# Mutating a minibinder against a Micromonospora acyl carrier protein

One serine stands out on the target, an acyl carrier protein from an unclassified Micromonospora: the conserved one that carries the phosphopantetheine arm in this family. The binder is a 93-residue helical miniprotein. All structures and outcomes here are model predictions, untested by experiment.

Target sequence: MTDEIRAFLLAALTEMKYDVGDVDDDTVFGPAGLDVDSLGLAELAVRVEDRFGVAFDDDEAEELAMMTVGEFSRAVAARIAPASAH

Starting binder: SSMEKVEEIKEKLVDLVVEMLKKEYPDYIPFVLNLADKVEDPNDLADYARPLGFLLALLFDREDPEVKGKWEEFDKLKAQAKKLAEEWQEANQ

Here is the predicted structure of the unmutated complex.
């Protein structure tokens, strides 16, 4: 579920020492928002892949890096829901 | 054996990605090494190669002549890891 994914993202970002106090679904990962660097995004992707059994390919990295927290949470949720591909 | 192939591919991935990072991004090398410690089977290897590709894509342009040859080698190793994992999953059904 998207709410579970969002909560996981915020917990992971906190462990990586990012300030998540004002984060909402419209907050971007980039410098205008959380200012997560490339290493932080790669680590976040690893944690999300491990937790939810999803995969992010390198073609998708730039697009994912430009997302908001809400957009990323929904992208993860879409990857979890294989039944929707019927 | 599949485990011997896992170790061979892992070592090549580690060496290649460390070489790509060491000039401008030496601080990122521990991430590569820490993930490598988790690799035991072909699924782990594929799960290792994927975040490395993700990181490299954020740091390096595939068209940069300084890294293009290394990107091509990385793509080959990643494909080998994925194929090995698929074969291993089928064999372990």
């Amino acid at each position: 579920m998207t709410d579970e994914i969002r909560a996981f993202l915020l917990a992971a970002l906190t462990e990586m020492k990012y300030d998540v106090g004002d984060v909402d679904d419209d907050t971007v990962f980039g410098p205008a928002g959380l200012d997560v660097d490339s290493l932080g995004l790669a680590e976040l992707a690893v944690r999300v892949e491990d937790r939810f059994g999803v995969a992010f390919d390198d073609d998708e990295a730039e697009e994912l890096a430009m997302m908001t927290v809400g957009e990323f949470s929904r992208a993860v949720a879409a990857r979890i829901a294989p039944a929707s591909a019927h | 054996s599949s485990m011997e192939k896992v170790e061979e591919i892992k070592e090549k991935l580690v060496d290649l990605v460390v070489e790509m990072l060491k000039k401008e991004y030496p601080d990122y090398i521990p991430f590569v090494l820490n993930l490598a410690d988790k690799v035991e089977d072909p699924n782990d290897l594929a799960d290792y190669a994927r975040p490395l590709g993700f990181l490299l894509a954020l740091l390096f342009d595939r068209e940069d002549p300084e890294v293009k040859g290394k990107w091509e080698e990385f793509d080959k190793l990643k494909a080998q890891a994925k194929k090995l994992a698929e074969e291993w999953q089928e064999a372990n059904q």

That serine, the target's S38, begins a helical stretch presenting L39, L41, A42, A45 and V46. Nearby lie the target's F56, A61 and L64 and the acidic E49, D50, D57 and D58. The binder covers this surface mainly with helices 2 and 3. Each design mutates the incumbent, the best binder so far, and is compared with it.

## Design 1: V14→S

The way I see it, V14→S is a predicted gain for binding. This helix 1 position makes no lasting contact with the target as either valine or serine, so the interface offers no explanation. The serine is carried forward.

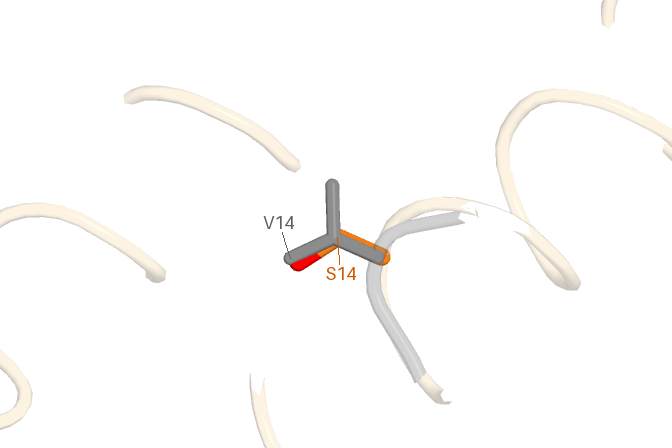
V14→S, with no target residue near enough to draw; close-ups show the old side chain in gray, the new in orange and target residues in blue. Each close-up shows one of several predicted models, with close polar atoms joined by dashes; the text goes by what most predictions agree on, which may be fewer bonds.

## Design 2: K78→Y

A change is made to the binder, K78→Y, and the predicted outcome is a steep decline in binding. From helix 4, the lysine forms salt bridges with the target's D57 and D58. Tyrosine is uncharged and finds no stable partner, which suggests that this acidic loop needs a positive charge opposite it. K78 stays.

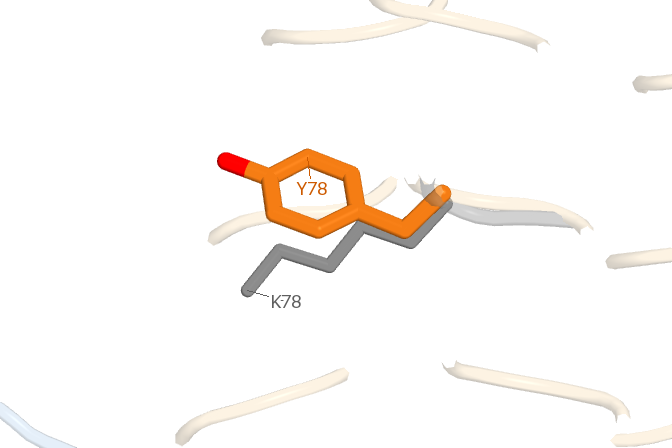
K78→Y, with the old binder laid onto the new pose and no target residue in drawing range.

## Design 3: F54→Y

The F54→Y mutant should bind the target far less avidly than the incumbent. In helix 3, F54 nestles among the target's L41, A42, A45, F56, A61 and L64. Tyrosine loses L41 and L64 and shifts toward V46, E49 and D58, hydrogen-bonding to E49 and the F56 backbone.

The binder's F31 also loses the target's A42, E43 and V46, while its R50 and R62 gain salt bridges to the target's D50 and D59, respectively. The new polar contacts apparently cannot repay the disrupted hydrophobic fit. F54 is retained.

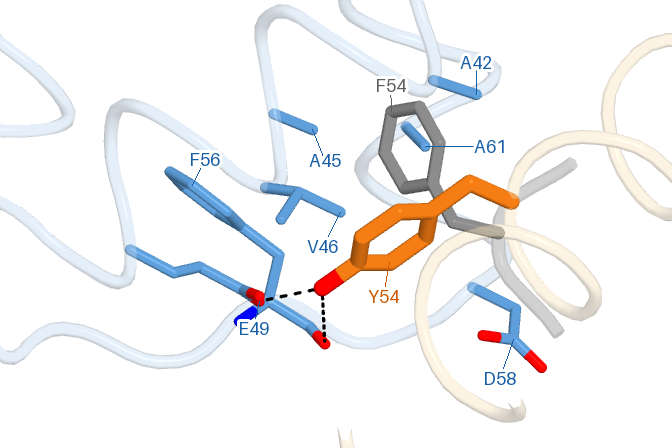
F54→Y with the target's A42, A45, V46, E49, F56, D58 and A61.

## Design 4: R50→L + G53→W

Our model estimates that R50→L + G53→W greatly diminishes binding. In the incumbent, helix 3's R50 pairs with the target's E49 and lies against A55 and F56, while the binder's G53 just grazes the target's D58. The mutant cannot be placed reliably, so its contacts are unknown. Lost charge and added bulk are both plausible causes, and neither mutation is kept.

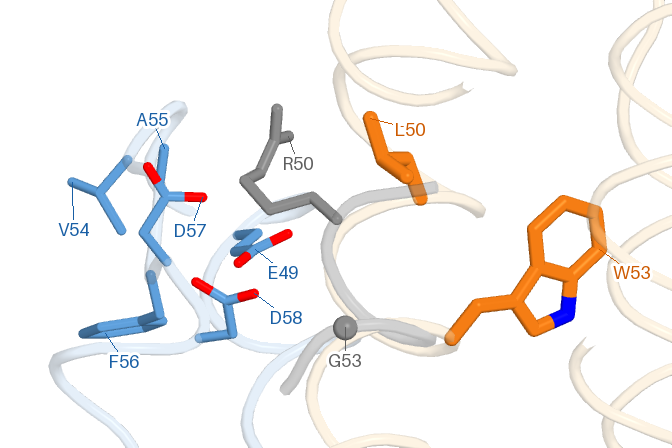
R50→L + G53→W laid onto the earlier design's pose, beside the target's E49, A55, F56 and D58.

## Design 5: F54→M

Here F54→M lowers predicted binding. Methionine still reaches the target's A45, F56 and A61 but gives up L41, A42 and L64. Hydrophobicity alone seems insufficient, since a slim, flexible chain covers less of the pocket than the flat ring. The incumbent stands.

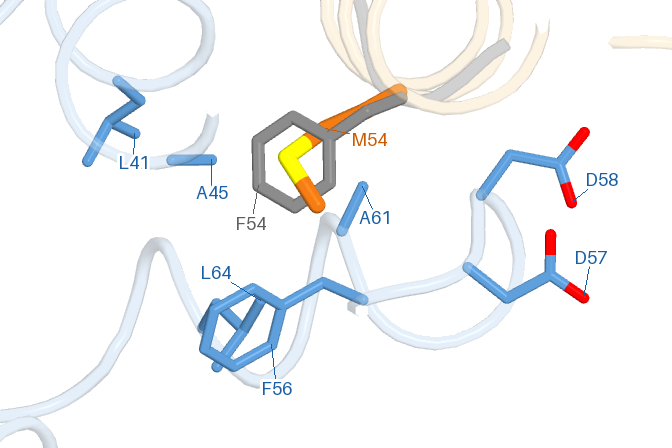
F54→M with the target's L41, A45, F56, A61 and L64.

## Design 6: F31→Q + L58→Y

What F31→Q + L58→Y produces in the model is much weaker binding. On helix 2, F31 spans the target's L39, A42, E43 and V46, whereas glutamine holds only L39. On helix 3, tyrosine keeps the leucine's contacts with the target's S38, L41 and A61, adding A42, E62 and a hydrogen bond to the A61 backbone.

Other binder residues shift too: R50 leaves the target's A55 and F56, and F54 slides from L64 toward V46 and E49. Either the lost ring at 31 or the extra bulk at 58 could be responsible. Both mutations are dropped.

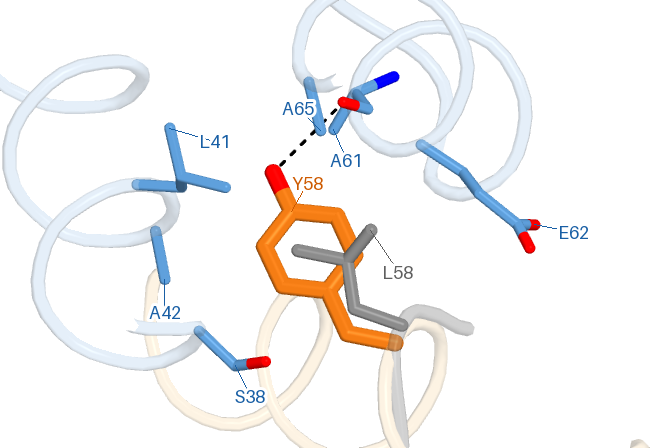
L58→Y with the target's S38, L41, A42, A61 and E62.

## Design 7: R50→I

I read R50→I as a large predicted loss for binding. Isoleucine cannot form the salt bridge to the target's E49 and only skims A55 and F56. Arginine probably supplies both a charged tip and a long stem to rest against the loop. Removing it is costly even with the binder's G53 intact, so R50 stays.

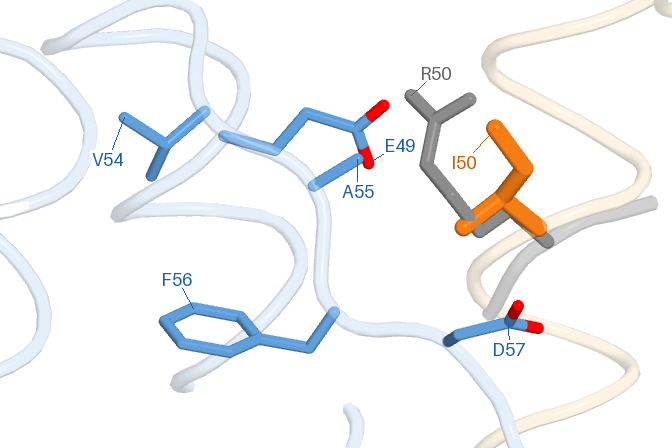
R50→I facing the target's E49, A55 and F56.

## Design 8: F54→W

The binder takes F54→W, and the computed outcome is a decline in binding. Tryptophan retains the target's A45, F56, A61 and L64 and adds D57, but loses L41 and A42. Like tyrosine and methionine, it misses part of the pocket, suggesting that phenylalanine's shape is what fits. F54 remains.

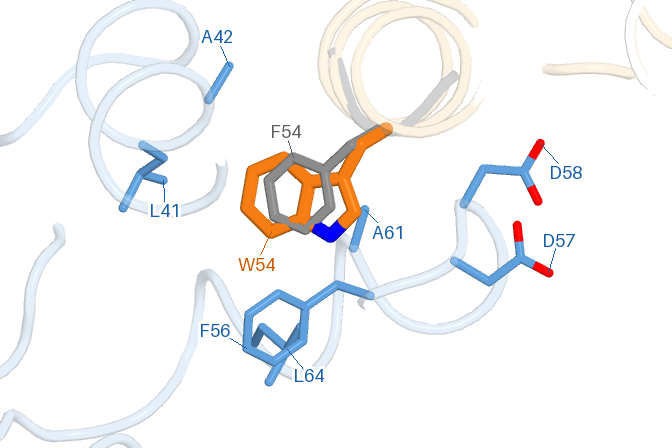
F54→W with the target's L41, A42, F56, D57, A61 and L64.

## Design 9: Y28→P + G53→N

The Y28→P + G53→N mutant is expected to bind far less avidly than the incumbent. The binder's Y28 normally leans on the target's L39, and its G53 sits at the edge of the target's D58. No trustworthy pose emerges for the mutant. Proline may distort helix 2 and asparagine may crowd the acidic loop, but this design cannot separate the effects. It is set aside.

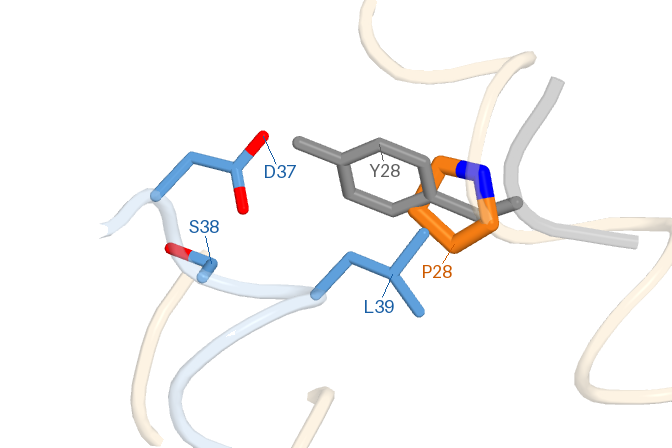
Y28→P near the target's D37, S38 and L39.

## Design 10: F60→Y + G69→K

Our model estimates that F60→Y + G69→K boosts binding. Position 60 lies in a loop and 69 in helix 4, and neither engages the target consistently before or after. Lysine might steady the helix or complement the target's negative charge, but the contacts give no reason to credit either mutation. Both join V14→S in the incumbent.

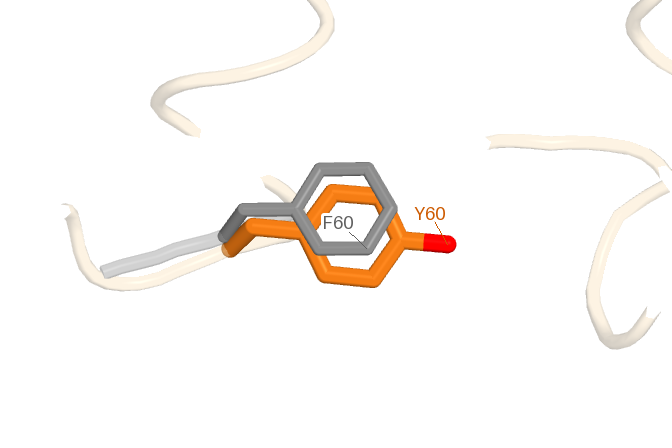
F60→Y, with no target residue close enough to draw.

## Design 11: A57→D + L59→I

Here A57→D + L59→I lowers modelled binding. The binder's A57 rests against the target's D58; aspartate keeps that contact and adds A61, but brings its negative charge near the target's E62. The binder's L59 sits against the target's S38, which isoleucine only brushes. Repulsion, looser packing or both could be at work, and the helix 3 pair is discarded.

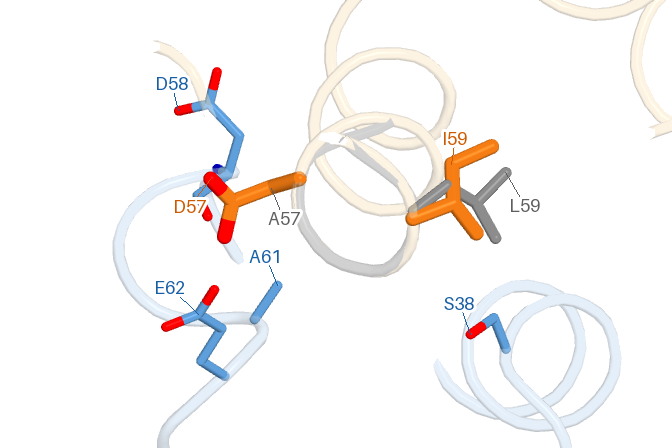
A57→D + L59→I with the target's S38, D58, A61 and E62.

## Design 12: P51→R

What P51→R produces, by prediction, is much tighter binding. Proline at this helix 3 position touches only the target's V46. Arginine preserves that contact and forms salt bridges with E49 and D50. Next door, the binder's R50 gains contact with the target's D57 and a hydrogen bond to the F56 backbone.

Some packing is lost: binder F31 with target V46, binder F54 with target L41, and binder L55 with target S38. The new charge pairing appears to outweigh this, and removing a helical proline may also help. R51 is carried forward.

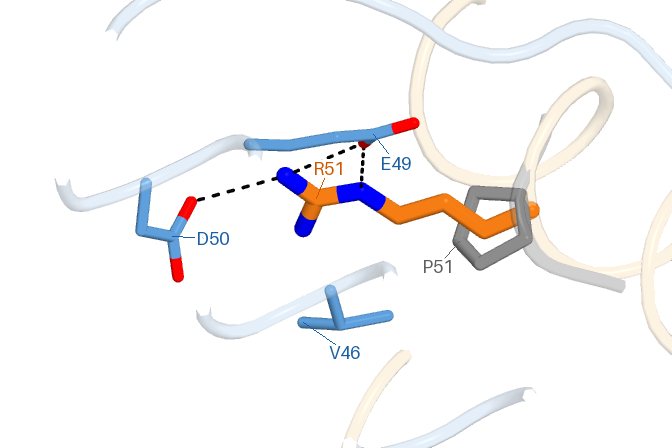
P51→R with the target's V46, E49 and D50.

## Design 13: N43→T + K69→P

As I see it, N43→T + K69→P is a non-event for predicted binding. Neither position, in helices 3 and 4, holds a contact with the target in either form. Losing the lysine at no evident cost weakens the idea that its charge drove design 10, though the threonine could mask an effect. The incumbent keeps N43 and K69.

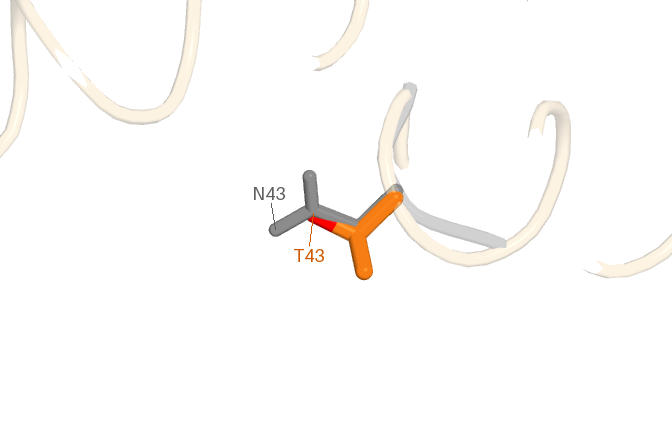
N43→T, with no target residue within drawing distance.

## Design 14: G53→N

With G53→N made on its own, the predicted outcome is a decline in binding. Asparagine presses against the target's D58 and hydrogen-bonds to its backbone. However, the binder's R50 loses its packing against the target's F56 and D57, and the binder's A57 loses the target's D58. Glycine probably leaves room for helix 3 to settle against this loop, which also fits designs 4 and 9. G53 stays.

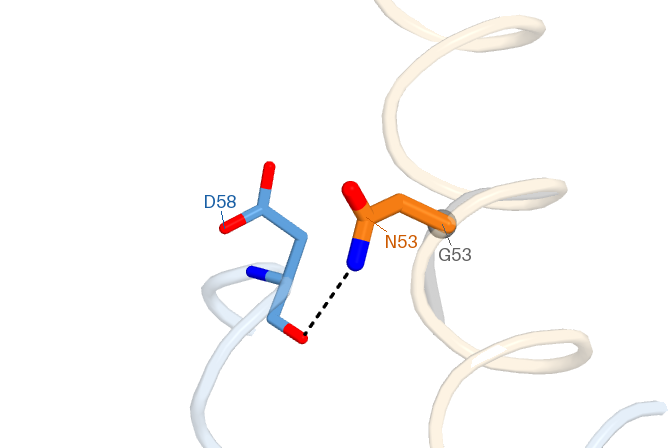
G53→N beside the target's D58.

## Design 15: D27→L

The D27→L mutant should bind the target about as well as the incumbent does. Both side chains only graze the target's L39 from helix 2, so the position seems too peripheral for added hydrophobicity to pay. D27 is retained.

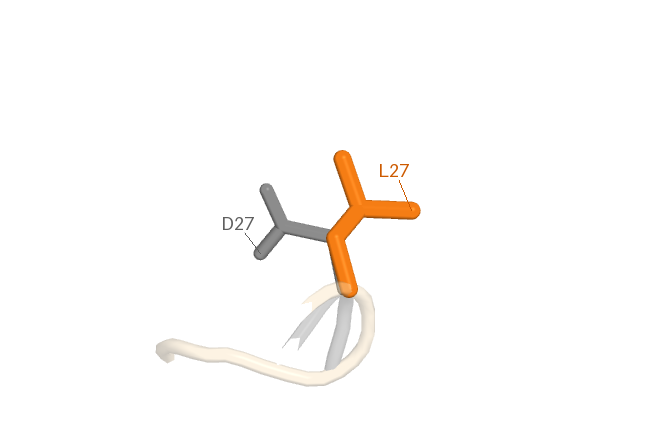
D27→L, with no target residue near enough to be shown.

## Design 16: R51→L

Our model estimates that R51→L diminishes binding. Leucine still touches the target's V46, and the binder's F31 regains that residue, but the salt bridges to E49 and D50 vanish. Since leucine suits helices well, arginine's advantage likely goes beyond simply replacing proline. R51 stays.

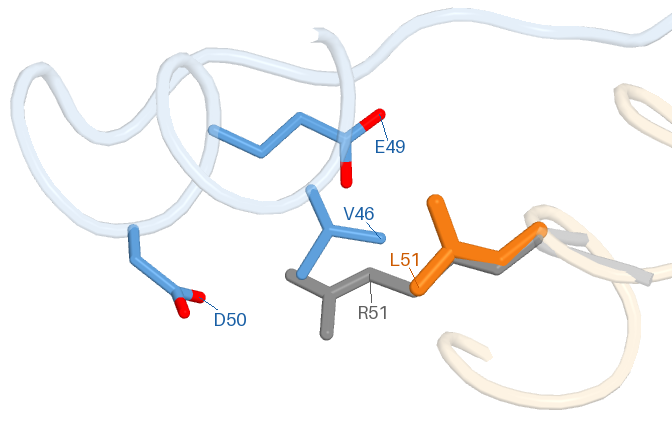
R51→L with the target's V46, E49 and D50.

## Design 17: R50→Q

Here R50→Q lowers computed binding. Glutamine keeps the contact and backbone hydrogen bond with the target's F56, but loses A55, D57 and the E49 salt bridge. Elsewhere, the binder's Y28 picks up the target's S38 and L39 backbone, and the binder's L58 reaches the target's A42, without making up the difference.

The penalty is milder than with isoleucine, perhaps because of the hydrogen bond or because R51 now also pairs with E49. The incumbent keeps R50.

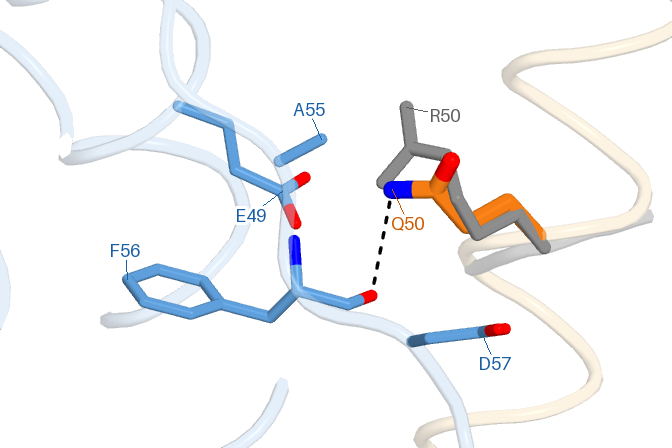
R50→Q with the target's E49, A55, F56 and D57.

## Design 18: R51→I

What R51→I produces is weaker predicted binding. Like proline and leucine, isoleucine contacts the target's V46 and leaves E49 and D50 without a partner at this position. The shared pattern points to arginine's charge and reach, and R51 is kept.

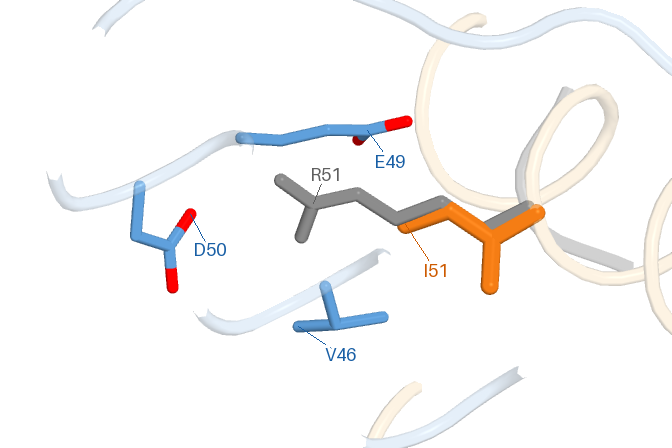
R51→I opposite the target's V46, E49 and D50.

## Design 19: L55→E

To my eye, L55→E is a heavy loss for modelled binding. The helix 3 leucine rests on the target's A42. Glutamate touches A42 and V46, placing a negative charge on a nonpolar patch of an acidic protein.

Helix 2 loosens: the binder's F31 loses the target's L39 and A42, and its L35 loses V46. New contacts from binder Y28 to target A42, and from binder F54 to target D57 and D58, do not compensate. Burying the carboxylate is the likely cost, and L55 stays.

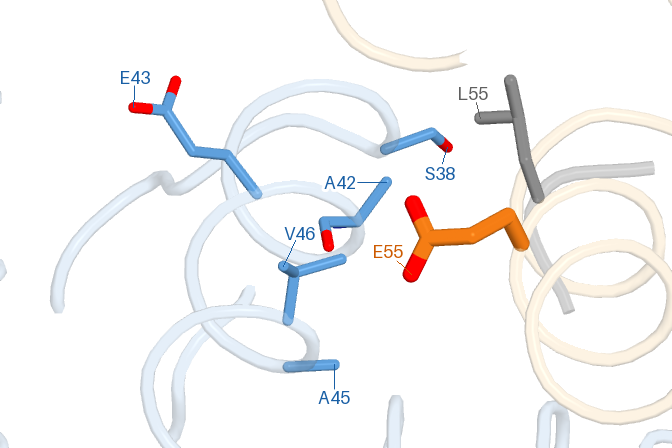
L55→E with the target's S38, A42, E43, A45 and V46.

## The final binder

The best overall is design 12, carrying V14→S + P51→R + F60→Y + G69→K. It is predicted to bind far better than the starting binder, with a confidently modelled interface.

Final sequence: SSMEKVEEIKEKLSDLVVEMLKKEYPDYIPFVLNLADKVEDPNDLADYARRLGFLLALLYDREDPEVKKKWEEFDKLKAQAKKLAEEWQEANQ

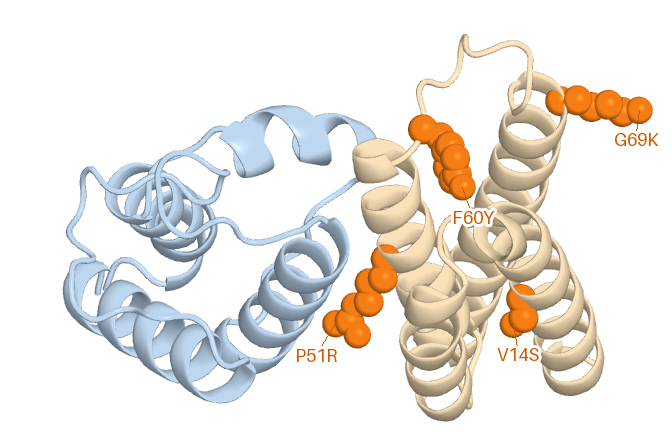
The final complex, with the target in pale blue, the binder in pale orange and side chains that differ from the start as orange spheres.

## What this target wants

The predictions favor a closely fitted hydrophobic center. Binder position 54 prefers phenylalanine, set among the target's A42, A45, F56, A61 and L64, and position 55 prefers leucine to an acid over A42. The binder's Y28, F31, L35, L58 and L59 cover the surrounding surface, from the target's S38 to V46, although none was mutated alone.

Around that center, the predictions favor long, positive side chains. The binder's R50 serves the target's E49 and the F56 loop, R51 serves E49 and D50, and K78 serves D57 and D58. The binder's K38 and R62, both untested, add salt bridges to the target's D50 and D58, respectively.

The mutations to avoid are those that neutralize binder positions 50, 51 or 78, reshape the ring at 54, crowd the glycine at 53, or put an acid at 55 and possibly 57. A new hydrogen bond is a poor trade in these models when it displaces the packing around it.